# Tuning a two-helix minibinder against a DinB-like protein

The starting design is a 66-residue minibinder whose two helices lie against the helical surface of a DinB-like domain-containing protein from Algisphaera agarilytica.

Target sequence: MADSHAHALLRFKLALTEEQPTIKPYDEAATVGLADSMTGDVEDALLMLEAIHRRWVVLLRGMQATDFARNYIHPEHGQTFTLDQVLADYPWHARHHAGQIIWLREHHGWS

Starting design: MSEEKRKKTIKAFLKSLEDELIEQGKNFEEKILKNSSPEEAKRYKQRFKKIFSNFKKDTEELIDEL

A model of the two together, with the target as the first chain:
């Protein structure tokens, strides 16, 4: 959970700071297999989650209406996603397996 | 985009994060009770409750400001 939120936050920042950046997909399954996810301290994961949510609130508070039209490019299909679209689709991703359908299903795992 | 659409989009996103946090909290509570001492589990549960409370407060403040 915290890793997927962190990736989404960084992708937003790329779209806010670069013109139509191409994001890098990540292998969520491989990421959750890493030592910090498997054996890491639960308190550290909770602290990270809290910090990420606070950063989301700060970022959203500072975004202007025009910022929501900014976009990023997914490399597999060259499709552009506006930040408005990403936010609107996020509830569906978060509900069942965050980041799986748009970003991961049509890509091999990245190691 | 209109200010009303912006507010609605942000509100929906923050609600989805809240719902996911609630679901993950249930999973964490089950996992920490199984894998932690009673004292550690109590500490982790208190930390999660505080994190959730702070998130909800920050979210409500942002929505009110929109």
């Amino acid at each position: 959970m915290a890793d997927s939120h962190a990736h989404a936050l960084l992708r937003f920042k790329l779209a806010l700071t670069e013109e139509q950046p191409t994001i890098k997909p990540y292998d969520e399954a491989a990421t959750v297999g890493l030592a910090d996810s498997m054996t890491g301290d639960v308190e550290d994961a909770l602290l990270m989650l809290e910090a990420i949510h606070r950063r989301w609130v700060v970022l959203l508070r500072g975004m202007q209406a025009t910022d929501f039209a900014r976009n990023y490019i997914h490399p597999e299909h060259g499709q552009t996603f506006t930040l408005d679209q990403v936010l609107a689709d996020y509830p569906w991703h978060a509900r069942h397996h965050a980041g799986q359908i748009i970003w991961l299903r049509e890509h091999h795992g990245w190691s | 985009m209109s200010e009303e659409k912006r507010k609605k989009t942000i509100k929906a996103f923050l609600k989805s994060l809240e719902d996911e946090l609630i679901e993950q909290g249930k999973n964490f509570e089950e996992k920490i009770l199984k894998n932690s001492s009673p004292e550690e589990a109590k500490r982790y549960k208190q930390r999660f409750k505080k994190i959730f409370s702070n998130f909800k407060k920050d979210t409500e403040e942002l929505i009110d400001e929109l």

On the binder's first helix, Ile10 meets target Phe68, Phe13 sits among target Trp56, Leu60, Leu87 and Tyr90, and Glu20 hydrogen-bonds to target His5. On the second, Phe55 rests against target His53, Leu62 lies on target Val57 and Arg61, and Glu65 forms a salt bridge with that arginine.

All structures here are computed, and every outcome is judged from the modelled interface rather than measured. Each variant makes substitutions in the baseline, meaning the best binder design so far.

## 1. F52L

What happens when Phe52, on the second helix, becomes a smaller leucine?

F52L is predicted to be strongly advantageous and becomes the baseline. Neither side chain has a steady contact with the target, so direct contacts do not explain the gain. Elsewhere, binder Arg6 replaces Lys5 as the salt-bridge partner of target Asp84, and binder Leu17 reaches target Trp56. Leucine may let the helices settle differently.

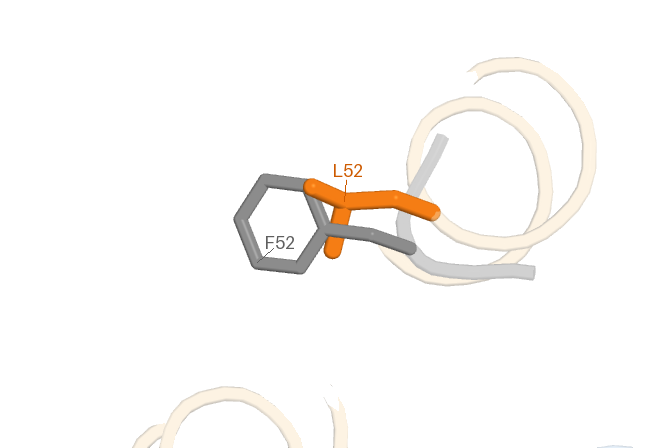
F52L, with the old side chain gray and the new one orange; target residues, blue in other close-ups, are too distant to appear. These views use one predicted model apiece and draw its polar contacts as dashes; the text goes by what most predictions agree on, which may be fewer bonds.

## 2. T9N, A12D, F28Q and L66I

How does the binder fare with three more polar side chains on the first helix and an isoleucine at its end?

This variant is predicted to be advantageous, and all four substitutions are kept. Their own contacts stay the same: position 9 lies against target Leu87 and Ala88, 12 grazes target Pro91, 28 meets target Val42, and 66 has no steady partner. Binder Glu20 gains a hydrogen bond to the backbone of target Met1, while some packing is lost elsewhere. No single substitution can be credited.

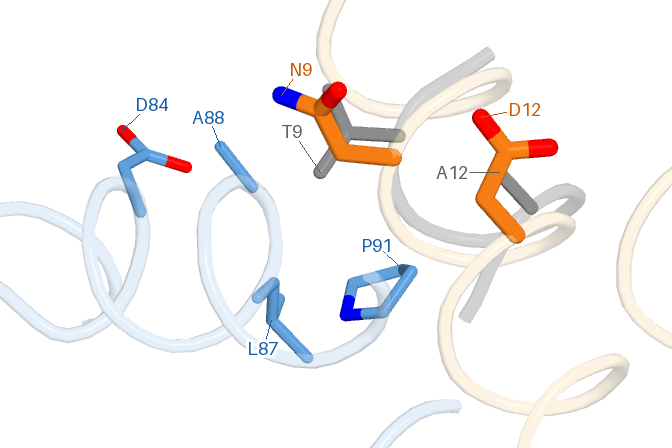
T9N and A12D beside target Asp84, Leu87, Ala88 and Pro91.

## 3. N9H

Does a histidine ring suit position 9?

N9H is predicted to be damaging, so Asn9 stays. Both side chains lie against target Leu87 and Ala88. The bulkier ring may fit less comfortably, but the contacts offer no clear explanation.

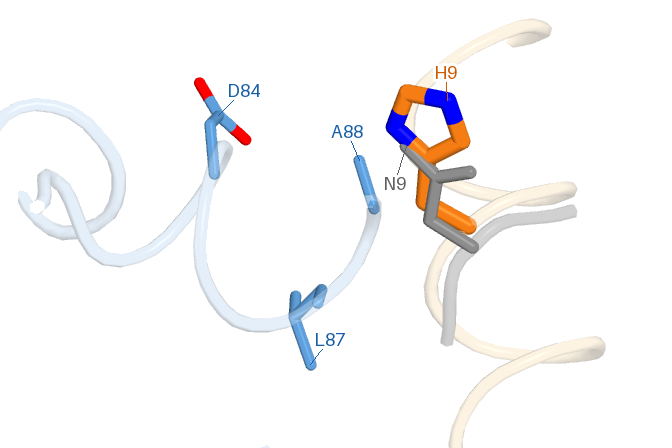
N9H with target Asp84, Leu87 and Ala88.

## 4. L62I

What follows from exchanging Leu62 for its isomer?

The prediction for L62I is severely damaging, and the baseline stands. Leucine spans target Val57, Leu60 and Arg61, whereas isoleucine misses Val57. The two are similarly hydrophobic, so shape is the likely issue: isoleucine branches closer to the backbone and presents its carbons differently.

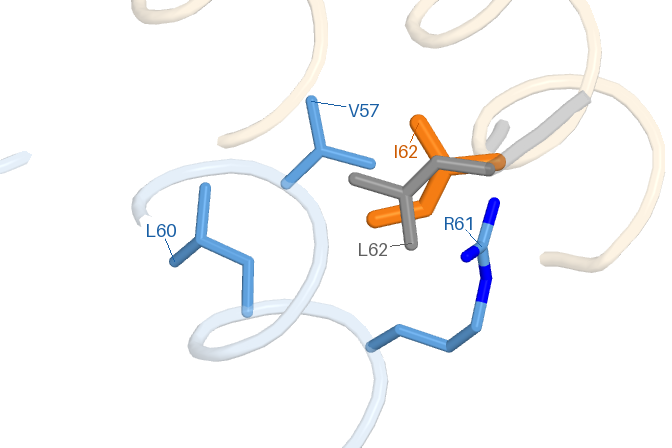
L62I with target Val57, Leu60 and Arg61.

## 5. E20L

Can leucine stand in for the charged Glu20?

E20L is predicted to be damaging and is dropped. Glutamate touches target Met1 and His5 and hydrogen-bonds to the Met1 backbone. Leucine keeps His5 and reaches target Ala94, but leaves Met1, and its side chain cannot form hydrogen bonds. In this baseline, the new packing apparently fails to make up for what is lost.

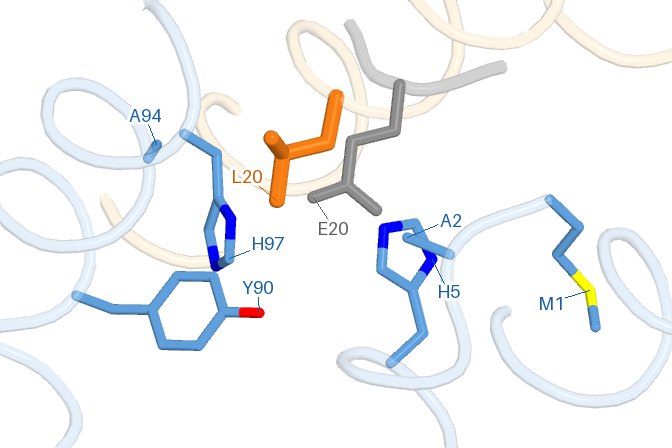
E20L among target residues including Met1, His5, Tyr90 and Ala94.

## 6. L21A

What does trimming Leu21 to a methyl group do?

L21A is predicted to be tolerated, with no appreciable change, and the baseline keeps leucine. Alanine still touches target Leu49, suggesting that leucine's extra carbons add little. Binder Glu20 loses its bond to target Met1, but new packing, such as binder Leu17 against target Tyr90, may compensate.

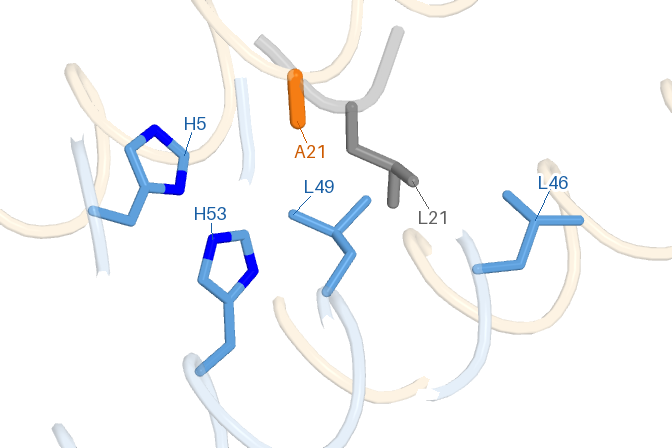
L21A with target His5, Leu46, Leu49 and His53.

## 7. R6N, E20V and R47A

How does the design respond when three charged residues become neutral?

The combination is predicted to be severely damaging and is discarded. In the baseline, binder Arg6 and Arg47 form salt bridges with target Asp84 and Glu43, respectively, and Glu20 bonds to target Met1. The variant cannot be placed reliably on the target, so its contacts are unknown. Losing widely spaced polar links together is a plausible cause.

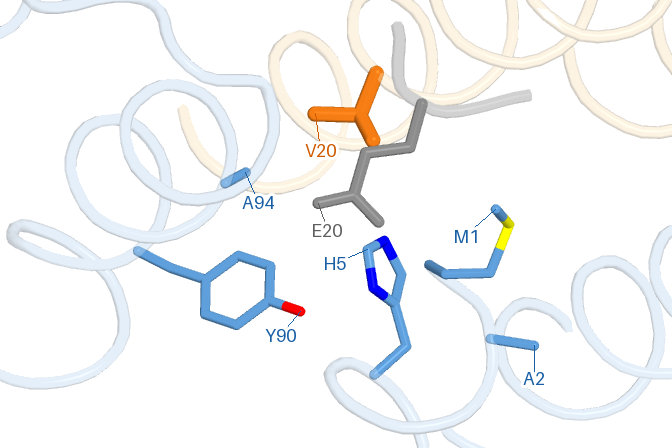
E20V with target residues including Met1, His5, Tyr90 and Ala94.

## 8. D12I, F13T and L17S

What if position 12 turns hydrophobic while 13 and 17 turn small and polar?

This set is predicted to be highly damaging and is not kept. No dependable binding arrangement emerges. In the baseline, Asp12 only brushes target Pro91, but Phe13 nestles among target Trp56, Leu87 and Tyr90, and Leu17 meets target His5 and His53. Threonine and serine probably cannot cover this largely aromatic surface, though the individual effects are not separated.

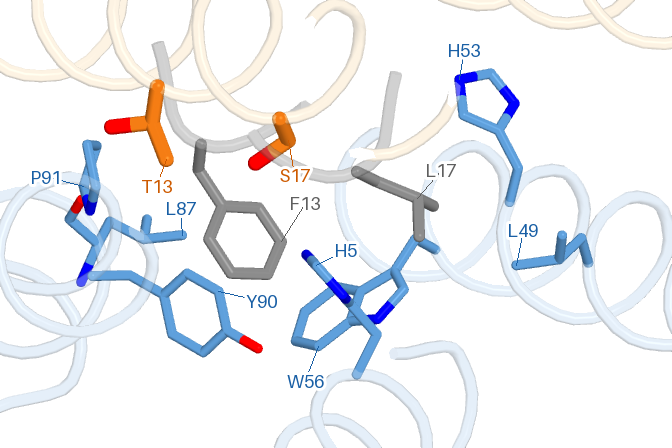
F13T and L17S laid onto the earlier design's pose, near target His5, His53, Trp56, Leu87 and Tyr90.

## 9. L21Y, L62Q and E65D

What comes of combining a ring at 21, an amide at 62 and a shorter acid at 65?

Together they are predicted to be damaging, leaving the baseline unchanged. Tyr21 keeps target Leu49 and adds His5. Gln62 makes a backbone hydrogen bond with target Arg61 but loses target Leu60, and Asp65 gives up the salt bridge to Arg61. The second helix's losses may outweigh any gains, although this variant alone cannot establish that.

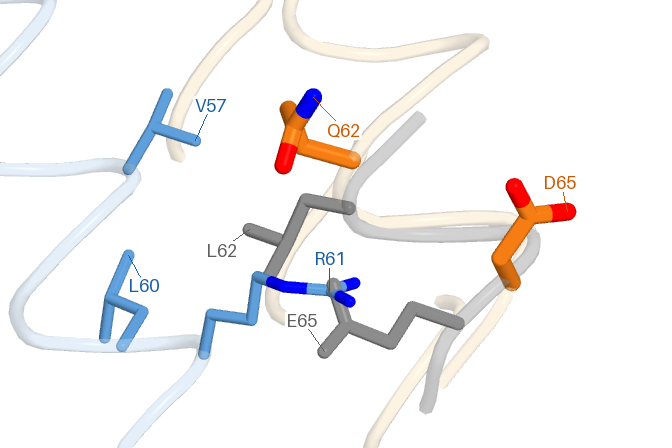
L62Q and E65D with target Val57, Leu60 and Arg61.

## 10. M1Y, L14E, I32L and F55K

How do new charges at 14 and 55 fare alongside uncharged exchanges at 1 and 32?

The variant is predicted to be severely damaging and is set aside. Its position on the target is too uncertain to describe. In the baseline, Leu14 meets target Leu60, and Phe55 covers target Leu49, Glu50 and His53. Burying a charge means stripping away its water, which may be costly at these sites. The substitutions at 1 and 32, near target Asp84 and Val42, could also contribute.

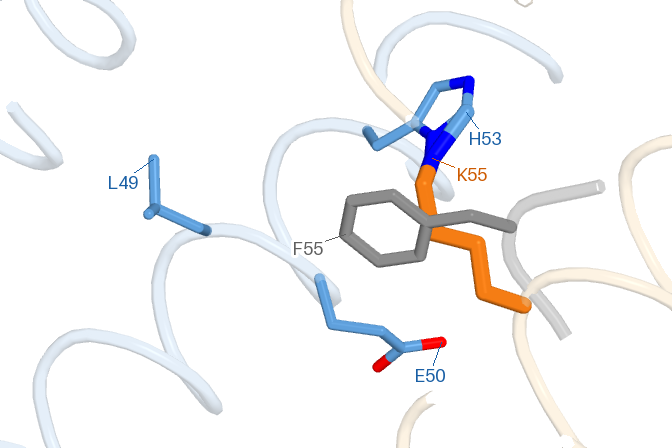
F55K with target Leu49, Glu50 and His53.

## 11. L62A

What is the effect of a small nonpolar residue at 62?

L62A is predicted to be highly damaging, so leucine remains. Alanine retains target Val57 but falls short of Leu60 and Arg61. Taken with the isoleucine and glutamine variants, this suggests that the patch favors leucine's particular combination of reach, shape and hydrophobicity.

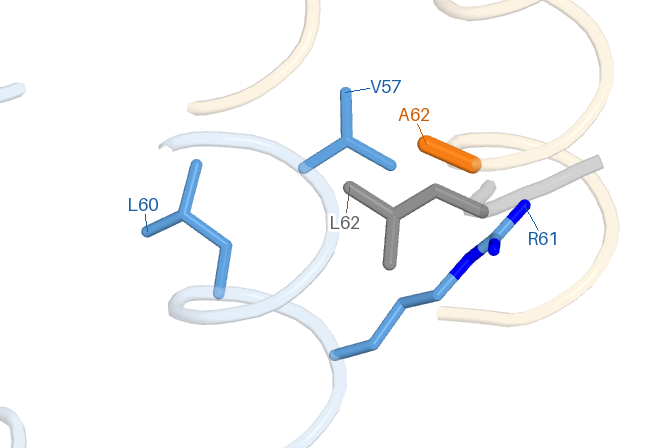
L62A with target Val57, Leu60 and Arg61.

## 12. L21Y

What does tyrosine at 21 do by itself?

Alone, L21Y is predicted to be advantageous, and it enters the baseline. The ring keeps target Leu49 and extends to target Leu46, which binder Gln24 now touches too. Alanine and leucine may have performed alike because neither reaches that far. The result also points to L62Q, E65D or both as the trouble in variant 9.

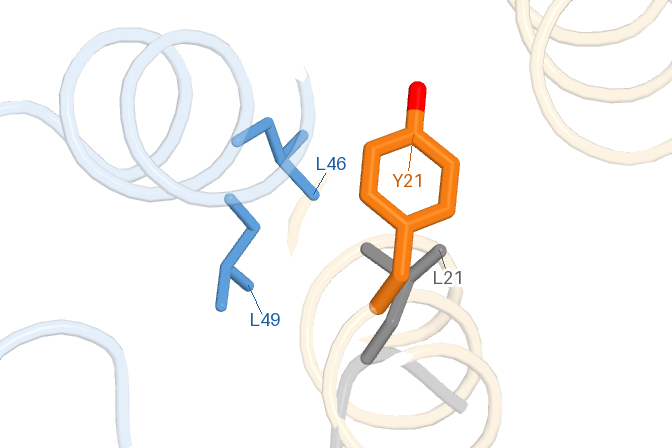
L21Y with target Leu46 and Leu49.

## 13. I10A

How does shortening Ile10 affect the design?

I10A is predicted to be damaging and is not carried forward. Isoleucine rests against the ring of target Phe68, while alanine loses that contact and only skims target Leu87. Reduced hydrophobic packing is the likely cost.

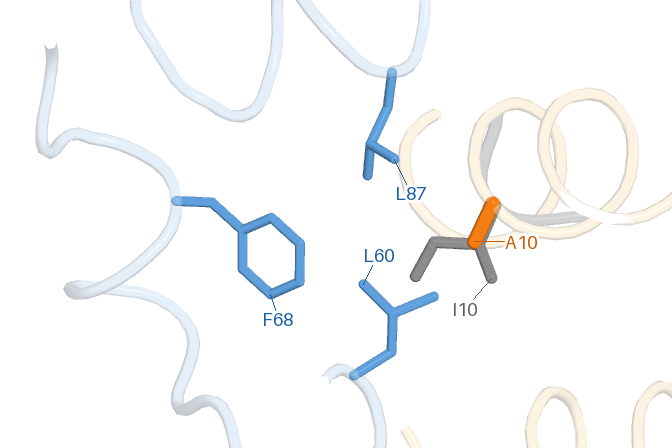
I10A with target Leu60, Phe68 and Leu87.

## 14. E20L, Q24E and R47Q

What happens when leucine at 20 comes with an acid at 24 and an amide at 47?

The trio is predicted to be tolerated, roughly level with the baseline, which is retained. Leu20 touches target Met1 and Leu49 without the hydrogen bond, and Gln47 loses the salt bridge to target Glu43. Meanwhile, Glu24 adds target Leu49, and binder Phe13 and Ser16 engage target His5. These gains may offset the losses, so the cost of E20L seems to depend on its surroundings.

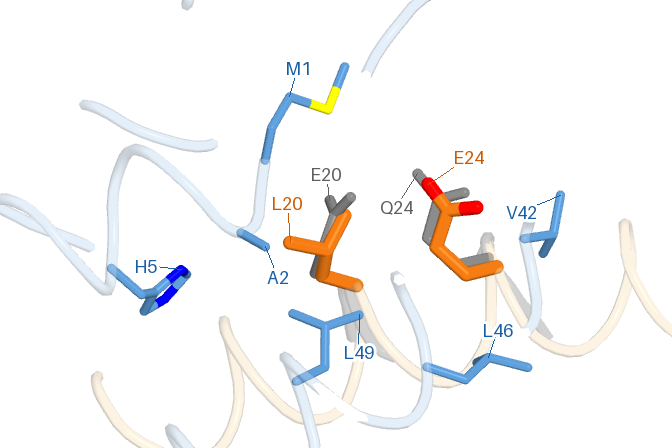
E20L and Q24E with target residues including Met1, His5, Leu46 and Leu49.

## 15. F55Y, D58R and E65G

How does the second helix respond to a hydroxyl at 55, a charge reversal at 58 and glycine at 65?

This combination is predicted to be advantageous and becomes the baseline. Tyr55 preserves the packing against target Glu50 and His53 and adds a hydrogen bond to His53. Where Asp58 made only glancing contact, Arg58 forms a salt bridge with target Glu50 and a backbone hydrogen bond with target Arg54, despite that residue's like charge. Gly65 gives up the salt bridge to target Arg61.

The new polar links plausibly outweigh that loss, but the whole binder also shifts, and none of these substitutions is tested alone.

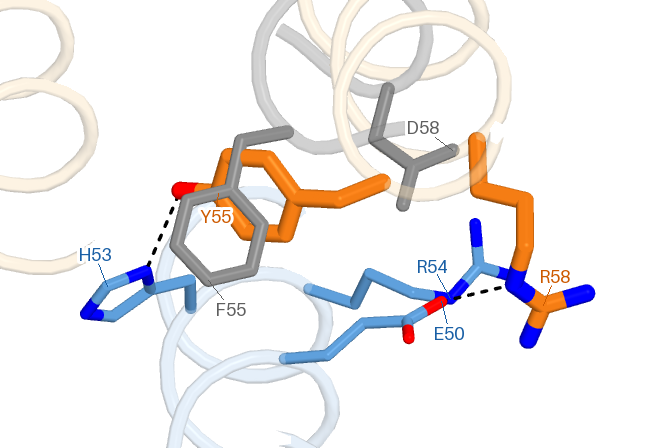
F55Y and D58R with target Glu50, His53 and Arg54, the old binder laid onto the new pose.

## 16. R6F, E20L and G65D

What results from hydrophobic residues at 6 and 20 together with an acid at 65?

The variant is predicted to be severely damaging and is rejected. It has no trustworthy placement on the target. In the baseline, Arg6 pairs with target Asp84, Glu20 now hydrogen-bonds to target His5 and Tyr90, and Gly65 scarcely meets target Arg61. Phenylalanine and leucine cannot supply those polar links, which may explain the result, though a role for Asp65 is not excluded.

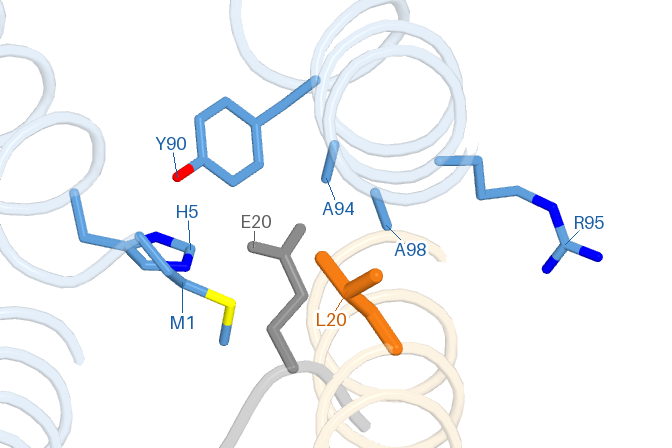
E20L with target residues including Met1, His5, Tyr90 and Ala94.

## What this target wants from a binder

The best design is variant 15, which carries T9N, A12D, L21Y, F28Q, F52L, F55Y, D58R, E65G and L66I. Together these are predicted to be strongly advantageous over the start, and the interface is modelled with confidence.

Final design: MSEEKRKKNIKDFLKSLEDEYIEQGKNQEEKILKNSSPEEAKRYKQRFKKILSNYKKRTEELIDGI

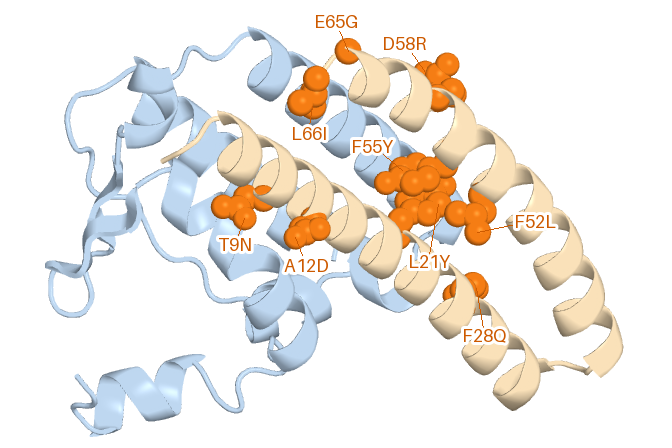
The final complex, with the target pale blue, the binder pale orange and side chains that differ from the start as orange spheres.

The predictions favor a binding face of substantial hydrophobic side chains. Single substitutions support Ile10 against target Phe68, Tyr21 across target Leu46 and Leu49, and especially Leu62, which ends up against target Arg54, Val57 and Val58. Combined substitutions suggest, less directly, keeping Phe13, Leu14 and Leu17 large and nonpolar over the region of target Trp56, Val57 and Tyr90. Leucine is also strongly favored over phenylalanine at binder position 52, despite having no steady target contact.

Around this core, the predictions favor complementary polar partners: binder Arg6 for target Asp84, Glu20 for target His5 and Tyr90, Tyr55 for target His53, and Arg58 for target Glu50. Most of that evidence comes from grouped substitutions, and the salt bridges from binder positions 47 and 65 appear dispensable in some combinations.

The predictions disfavor histidine at 9, alanine at 10, and shortening or reshaping Leu62. They also weigh against small polar or charged residues in the hydrophobic core, and against removing the charges of Arg6 and Glu20 together.